Engineer: The binder covers a surface of helices and loops on a bacterial transposase IS200-like domain-containing protein, where aromatic and aliphatic side chains lie among basic ones.

The target sequence is: MTLKAFSPIPSWLPPFSTVPRGQLITLYACSGKAPFGTVATDEDQLVWQPSPSGKAVTKALDLMKEYNKIAVVEGFRIMPDRIQIFIRYRKYHKRLPEWFIRRLKNFLAGYITGGKLPSSPIWKKGAHTQLVYGDMARQAVVESLHDELHHWKYKGGP

The starting minibinder is: GLTLLDAILIGKWIAPIYAYEEAEKTGEEVKLQKMEVFDKEDYFEVKLVLQNDSGKEFKYQFNLPK

A model of the two together, with the target as the first chain:
Amino acid sequence: MTLKAFSPIPSWLPPFSTVPRGQLITLYACSGKAPFGTVATDEDQLVWQPSPSGKAVTKALDLMKEYNKIAVVEGFRIMPDRIQIFIRYRKYHKRLPEWFIRRLKNFLAGYITGGKLPSSPIWKKGAHTQLVYGDMARQAVVESLHDELHHWKYKGGP
Amino acid sequence: GLTLLDAILIGKWIAPIYAYEEAEKTGEEVKLQKMEVFDKEDYFEVKLVLQNDSGKEFKYQFNLPK
């Protein structure tokens, strides 16, 4: 009797995952507006000077980190005309981002308006999104969000 | 500390999340039926009533320390 051991198929094959590690979401203020603050130069450094709306959005995002069960907010940055947020959905579904972004826009708008209905739209329709795969890419994105809050120019974008 | 506006806006944020989670479990849409915010001495008490299309209610309550 000849016994031959069959090697199991390696668990790493196929290694591909279609589930992203996270998603970078950019929300834009309505065209031609920069409601979240200004960028000033102080001794050769760019300093973000938040507006009241910029301060409101910062507070809202900090509070959302504590009360968000759908997604983990892993970092964010606020620019005069846009907000970037890096999210890891706890249980990813392809329809969840559209639902989440709509709720996020409403939540931030509530802080901007002090709970009142806005007289004009706050956000451009839609959002820019970018899927991020792997822990190294995630780490790079999160680090860039934290590092860039203190050193960026408004001229020509972020 | 938290203000009454904070409690209202946080409640409005949390309610759709609970509704999404309940809808995920049953496949039926769930909507916020009622939200009440009570201003207590050291916290805000938030009470939510969600309801699905079949009329089943889902009640949630949480406190937000001031």

How do they meet?

Analyst: Mostly through the binder's first helix, with contributions from the loop before it and the third strand. All structures and outcomes here are computed by a structural model, so they are plausible but unconfirmed by measurement.

Engineer: In that helix, binder Glu21 only grazes target Lys69. What does p.Glu21Tyr do?

Analyst: It is predicted to diminish binding sharply, and no reliable bound arrangement emerges. The ring may be hard to accommodate, but so faint an original contact explains little.

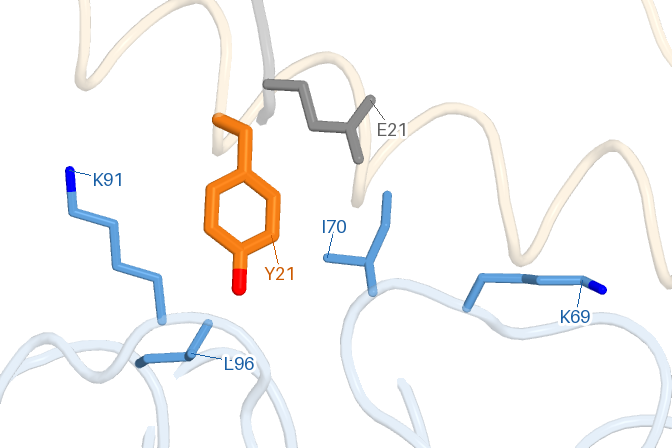
The p.Glu21Tyr site, with the old side chain gray, the new one orange and target residues, including Lys69 and Ile70, blue. Throughout, dashed lines are the polar contacts of just the one model drawn; the discussion ignores those that don't recur across predictions.

Engineer: Binder Asp6, early in the helix, forms a salt bridge with target Lys59 and a hydrogen bond to target Tyr111. How does p.Asp6Gln fare?

Analyst: It scores far below the starting design, with no dependable placement. Glutamine is longer and neutral, so it probably cannot reproduce that pairing.

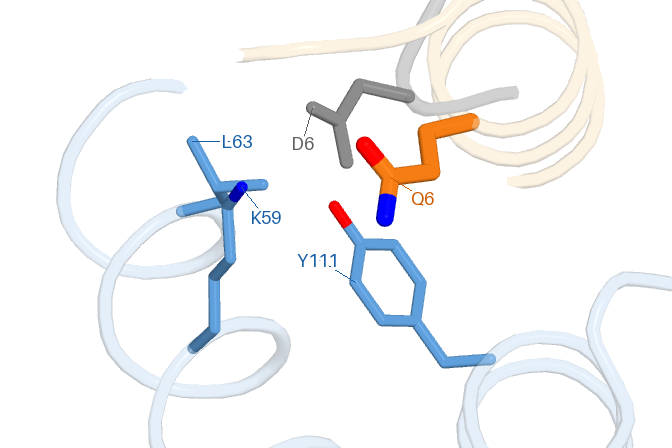
Mutation p.Asp6Gln beside target Lys59, Leu63 and Tyr111.

Engineer: And p.Asp6Trp, replacing the same aspartate?

Analyst: That underperforms the start in silico, and its position on the target is uncertain. A bulky, uncharged ring seems a poor partner for the lysine.

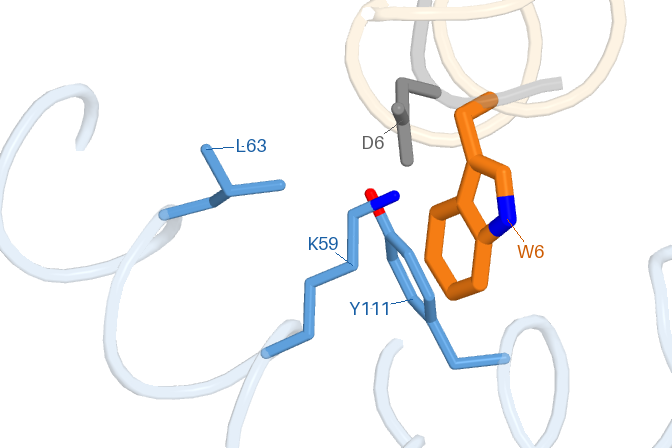
Mutation p.Asp6Trp laid onto the earlier pose, near target Lys59, Leu63 and Tyr111.

Engineer: What about p.Pro16Ile + p.Glu21Ser? In the binder helix, Pro16 rests against target Trp99 and Arg103, while Glu21 brushes target Lys69.

Analyst: The pair is predicted to boost binding and becomes the current lead. Ile16 keeps both partners, Ser21 makes no lasting contact, and binder Ile17 now meets target Asn68. Removing proline may steady the helix, though neither mutation can be credited alone.

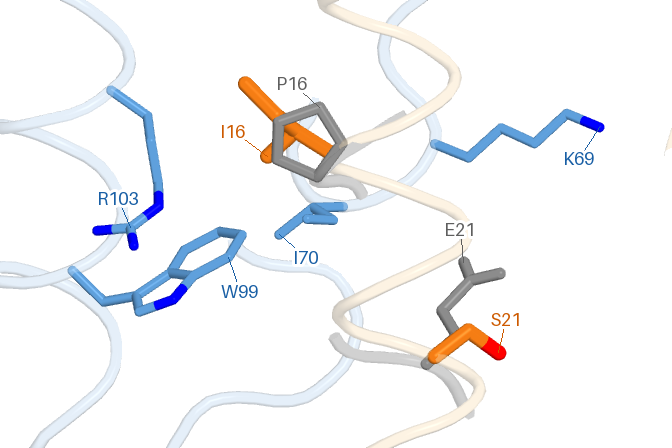
Mutations p.Pro16Ile + p.Glu21Ser with target Lys69, Ile70, Trp99 and Arg103.

Engineer: With binder Ile16 against target Trp99 and Arg103, what follows from p.Ile16Leu?

Analyst: It scores level with the current lead, so isoleucine stays. Leucine touches only Arg103, and binder Ile14 loses target Tyr67. Those losses apparently cost little, or leucine's preference for helices offsets them.

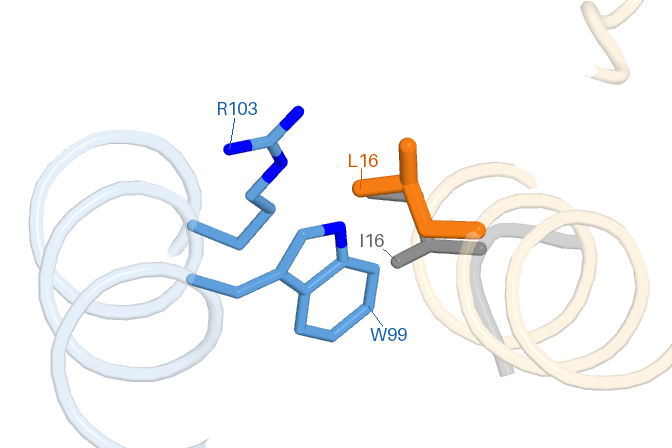
Mutation p.Ile16Leu beside target Trp99 and Arg103.

Engineer: Ile10, in the binder helix, sits against target Leu63 and Tyr67. How does p.Ile10Met compare?

Analyst: Predicted binding is about the same, and the mutation is not kept. Methionine also reaches target Phe107, and binder Ile17 gains Tyr67, but binder Trp13 and Ile17 both lose target Asn68. The changes may cancel out.

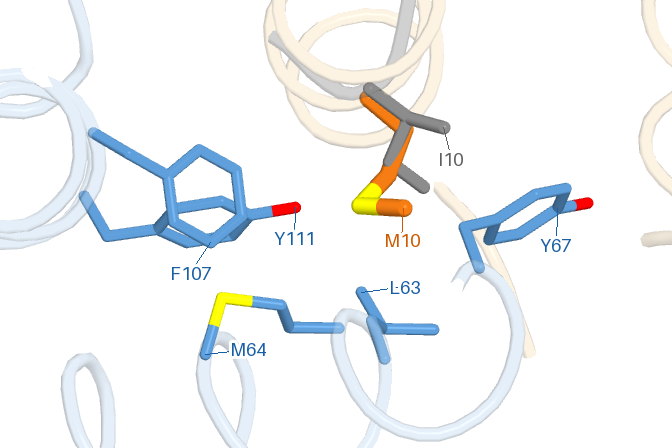
Mutation p.Ile10Met among target Leu63, Tyr67 and Phe107.

Engineer: Near the start of the helix, binder Leu5 lies against Gly114 in a target loop. What happens with p.Leu5Ser?

Analyst: The variant is predicted to bind much more weakly and has no trustworthy pose. Glycine leaves the backbone accessible for a leucine to cover, and serine is probably too small and polar for that.

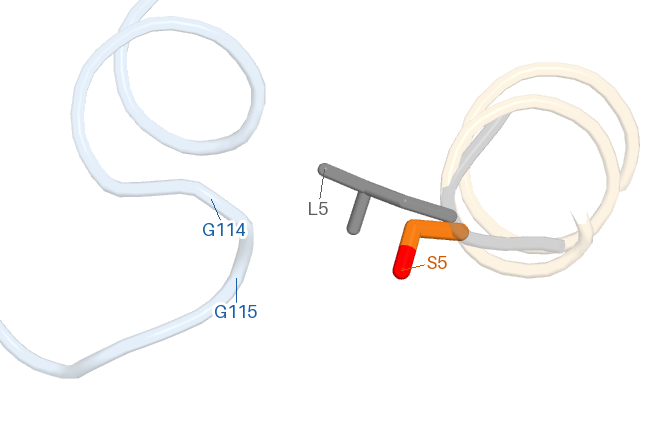
Mutation p.Leu5Ser next to target Gly114 and Gly115.

Engineer: Consider p.Leu5Gln + p.Trp13Val. Binder Leu5 covers that glycine, and Trp13, midway along the helix, nestles among target Met64, Asn68, Phe100, Arg103, Leu104 and Phe107.

Analyst: Together they score far below the current lead, and the binder cannot be placed with confidence. Valine likely leaves much of the tryptophan's pocket empty, but losing Leu5 could also be responsible.

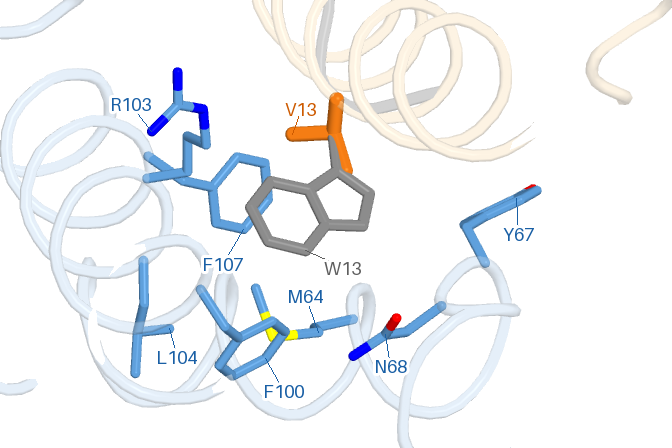
Mutation p.Trp13Val laid onto the earlier pose, among target Met64, Phe100, Arg103 and Phe107.

Engineer: And p.Asp6Gly + p.Ile14Val? In the binder helix, Asp6 holds target Lys59 and Tyr111, and Ile14 leans on target Tyr67.

Analyst: This variant heavily underperforms in silico, leaving the complex ill defined. Glycine removes the charge and may loosen the helix. The shorter valine's share cannot be separated.

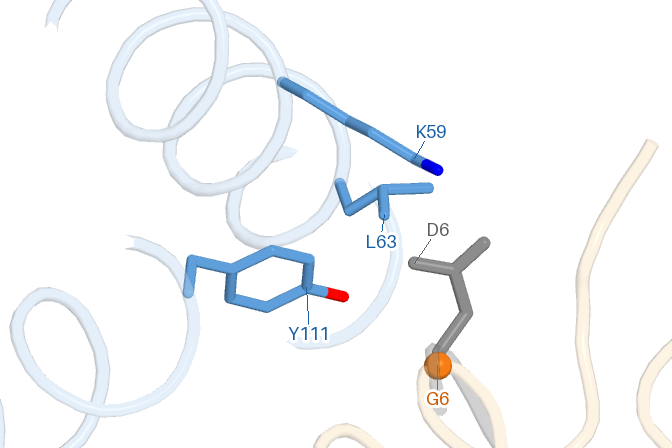
Mutation p.Asp6Gly laid onto the earlier pose, with target Lys59, Leu63 and Tyr111.

Engineer: Binder Ile16 still contacts target Trp99 and Arg103. What does p.Ile16Asp do?

Analyst: It is predicted to bind more tightly and becomes the current lead. Aspartate retains both contacts and adds a salt bridge to Arg103, the likely source of the gain. Binder Trp13 also regains a hydrogen bond to the backbone of target Tyr67, while losing touch with target Leu104.

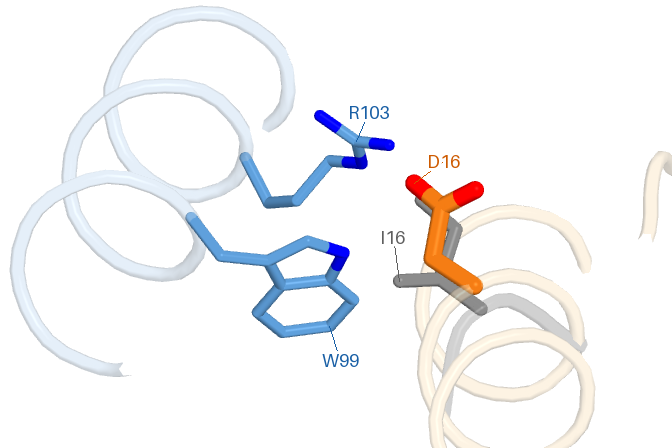
Mutation p.Ile16Asp beside target Trp99 and Arg103.

Engineer: How about p.Asp6Asn, where the binder's aspartate pairs with target Lys59 and Tyr111?

Analyst: A large drop in binding is predicted. Asparagine loses both the salt bridge and the hydrogen bond, merely skimming target Gly110, Tyr111, Gly114 and Gly115. Binder Ile10 shifts from target Tyr67 to Phe107 and Tyr111, and binder Trp13 loses its backbone bond. Since asparagine is nearly aspartate's size, charge appears to be what matters.

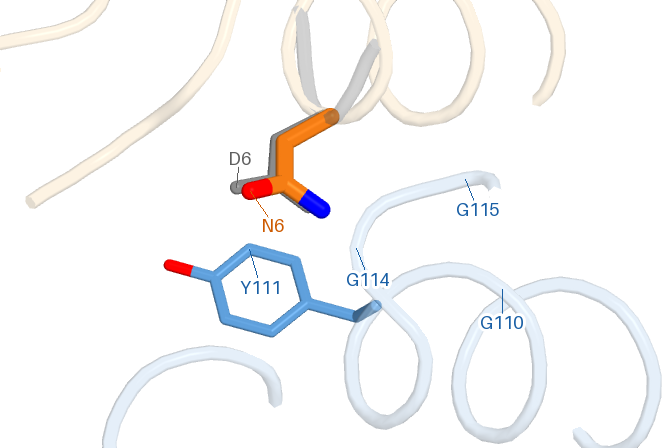
Mutation p.Asp6Asn, with the old binder laid onto the new pose, near target Gly110, Tyr111, Gly114 and Gly115.

Engineer: Ile17 in the binder helix touches Ile70 in a target loop. What comes of p.Ile17Arg?

Analyst: It scores far below the current lead. Arginine lies against target Lys69 and Ile70, but binder Tyr20 loses Ile70 and binder Trp13 loses its backbone bond. A long, positive side chain beside a lysine may disturb the fit.

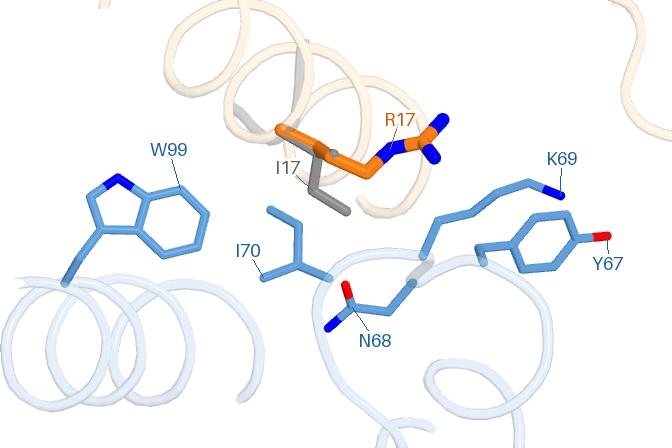
Mutation p.Ile17Arg alongside target Tyr67, Asn68, Lys69 and Ile70.

Engineer: Take p.Leu2Val + p.Tyr20Ile. Leu2, in the binder's opening loop, lightly contacts target Leu63 and Tyr67, while Tyr20 in the helix fits against target Ile70, Leu96 and Trp99.

Analyst: The combination is predicted to diminish binding greatly. Val2 just grazes Tyr67, Ile20 keeps only Trp99, and the backbone bond from binder Trp13 disappears. Losing the ring's reach is a plausible cause, although this variant does not isolate it.

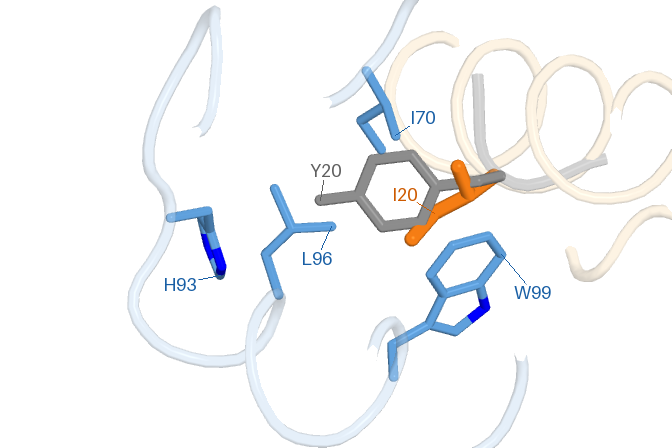
Mutation p.Tyr20Ile with target Ile70, His93, Leu96 and Trp99.

Engineer: What does p.Asp6Trp do in the current lead, where binder Asp6 still engages target Lys59 and Tyr111?

Analyst: It underperforms by a wide margin in silico, with no convincing placement. The salt bridge from binder Asp16 apparently cannot make up for losing this one.

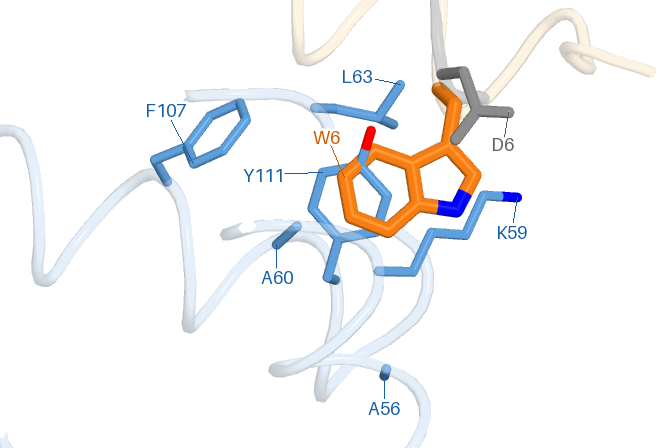
Mutation p.Asp6Trp laid onto the earlier pose, among target Lys59, Leu63, Phe107 and Tyr111.

Engineer: And p.Ile17Gln, replacing the binder isoleucine that rests on target Ile70?

Analyst: That outperforms the current lead in silico and takes its place. Glutamine contacts target Asn68 and Ile70 and hydrogen-bonds to the backbone of Tyr67, Lys69 and Ile70. Its neutral amide probably satisfies the loop's exposed backbone, which isoleucine cannot do, without bringing arginine's charge.

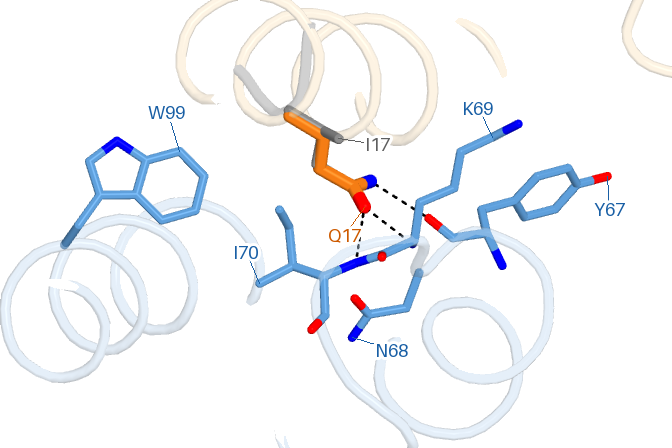
Mutation p.Ile17Gln alongside target Tyr67, Asn68, Lys69 and Ile70.

Engineer: What about p.Tyr20Met + p.Leu64Arg? Binder Tyr20 spans target Ile70, Leu96 and Trp99, and Leu64, on the binder's third strand, touches target Tyr67.

Analyst: This variant is predicted to bind far more weakly. Met20 meets target Leu96, Trp99, Phe100 and Arg103, while Arg64 adds a salt bridge to target Glu66 and a hydrogen bond to Tyr67. However, binder Trp13 no longer nestles against Tyr67, nor binder Gln17 against target Asn68. These mixed changes do not clearly explain the drop or single out either mutation.

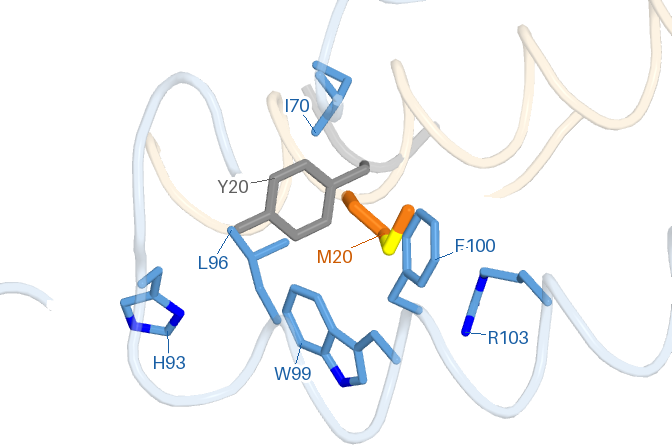
Mutation p.Tyr20Met among target Ile70, Leu96, Trp99, Phe100 and Arg103.

Engineer: How does p.Trp13Gln + p.Tyr20Glu fare? Binder Trp13 sits among target Met64, Tyr67, Phe100, Arg103 and Phe107, and binder Tyr20 covers target Ile70, Leu96 and Trp99.

Analyst: It scores far below the current lead and finds no reliable pose. Smaller polar side chains probably suit these largely hydrophobic patches poorly, though their separate effects are unknown.

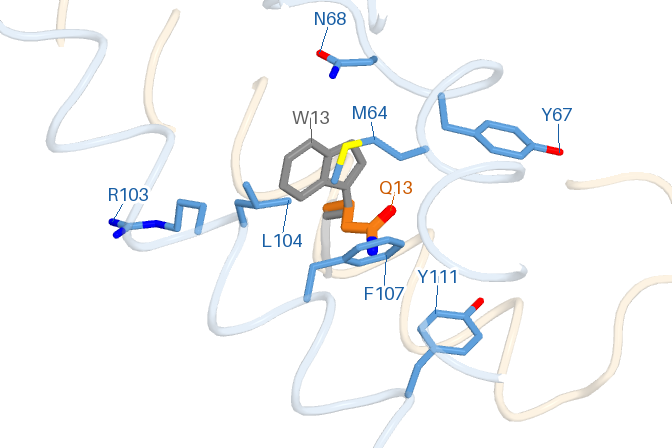
Mutation p.Trp13Gln laid onto the earlier pose, with target Met64, Tyr67, Arg103 and Phe107.

Engineer: Late in the helix, binder Glu24 hydrogen-bonds to target His93. What does p.Glu24Lys change?

Analyst: Predicted binding is essentially unchanged, so glutamate stays. Lysine only brushes His93, suggesting that this peripheral bond contributes little.

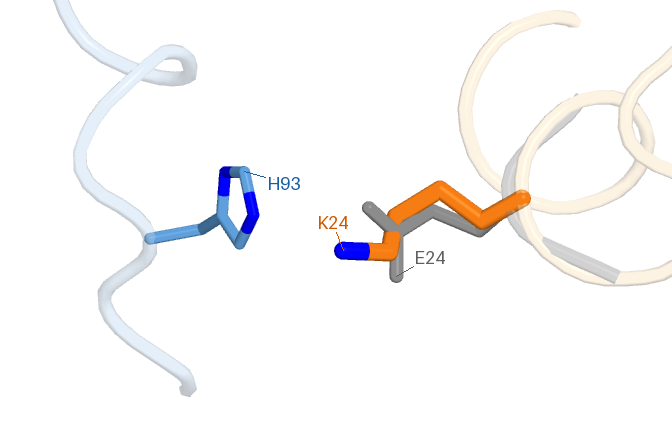
Mutation p.Glu24Lys beside target His93.

Engineer: Which design comes out best overall?

Analyst: The one carrying p.Pro16Asp + p.Ile17Gln + p.Glu21Ser. It scores far above the start, and its interface is confidently predicted.

Its sequence is: GLTLLDAILIGKWIADQYAYSEAEKTGEEVKLQKMEVFDKEDYFEVKLVLQNDSGKEFKYQFNLPK

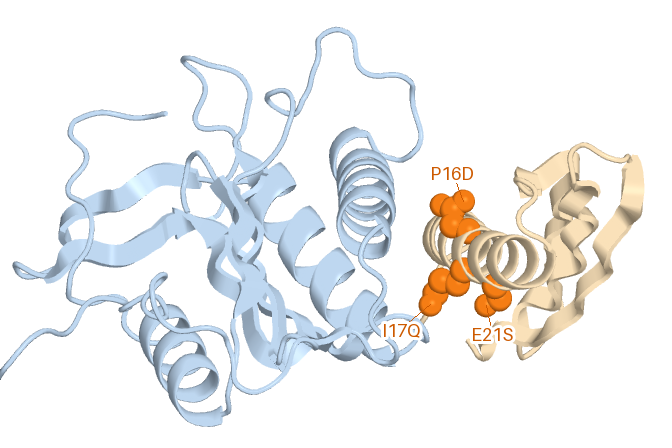
The whole final complex, with the target pale blue, the binder pale orange and the side chains that differ from the start as orange spheres.

Engineer: So what does this target want from a binder?

Analyst: The predictions favor a helix that pairs acidic side chains with the target's basic ones: binder Asp6 with target Lys59, and binder Asp16 with target Arg103. They also favor a neutral amide at binder position 17, facing the target backbone from Tyr67 to Ile70.

Hydrophobic coverage comes from binder Leu5 over target Gly114, binder Trp13 in the pocket by target Phe100 and Phe107, and binder Tyr20 across target Ile70, Leu96 and Trp99. The case for those two aromatic binder residues rests on contacts and paired mutations. Binder position 10 tolerates methionine, and position 24 tolerates lysine.

On the binder, the predictions argue against removing the charge at position 6, a small polar residue at 5, arginine at 17, tyrosine at 21 and, less certainly, giving up the rings at 13 and 20.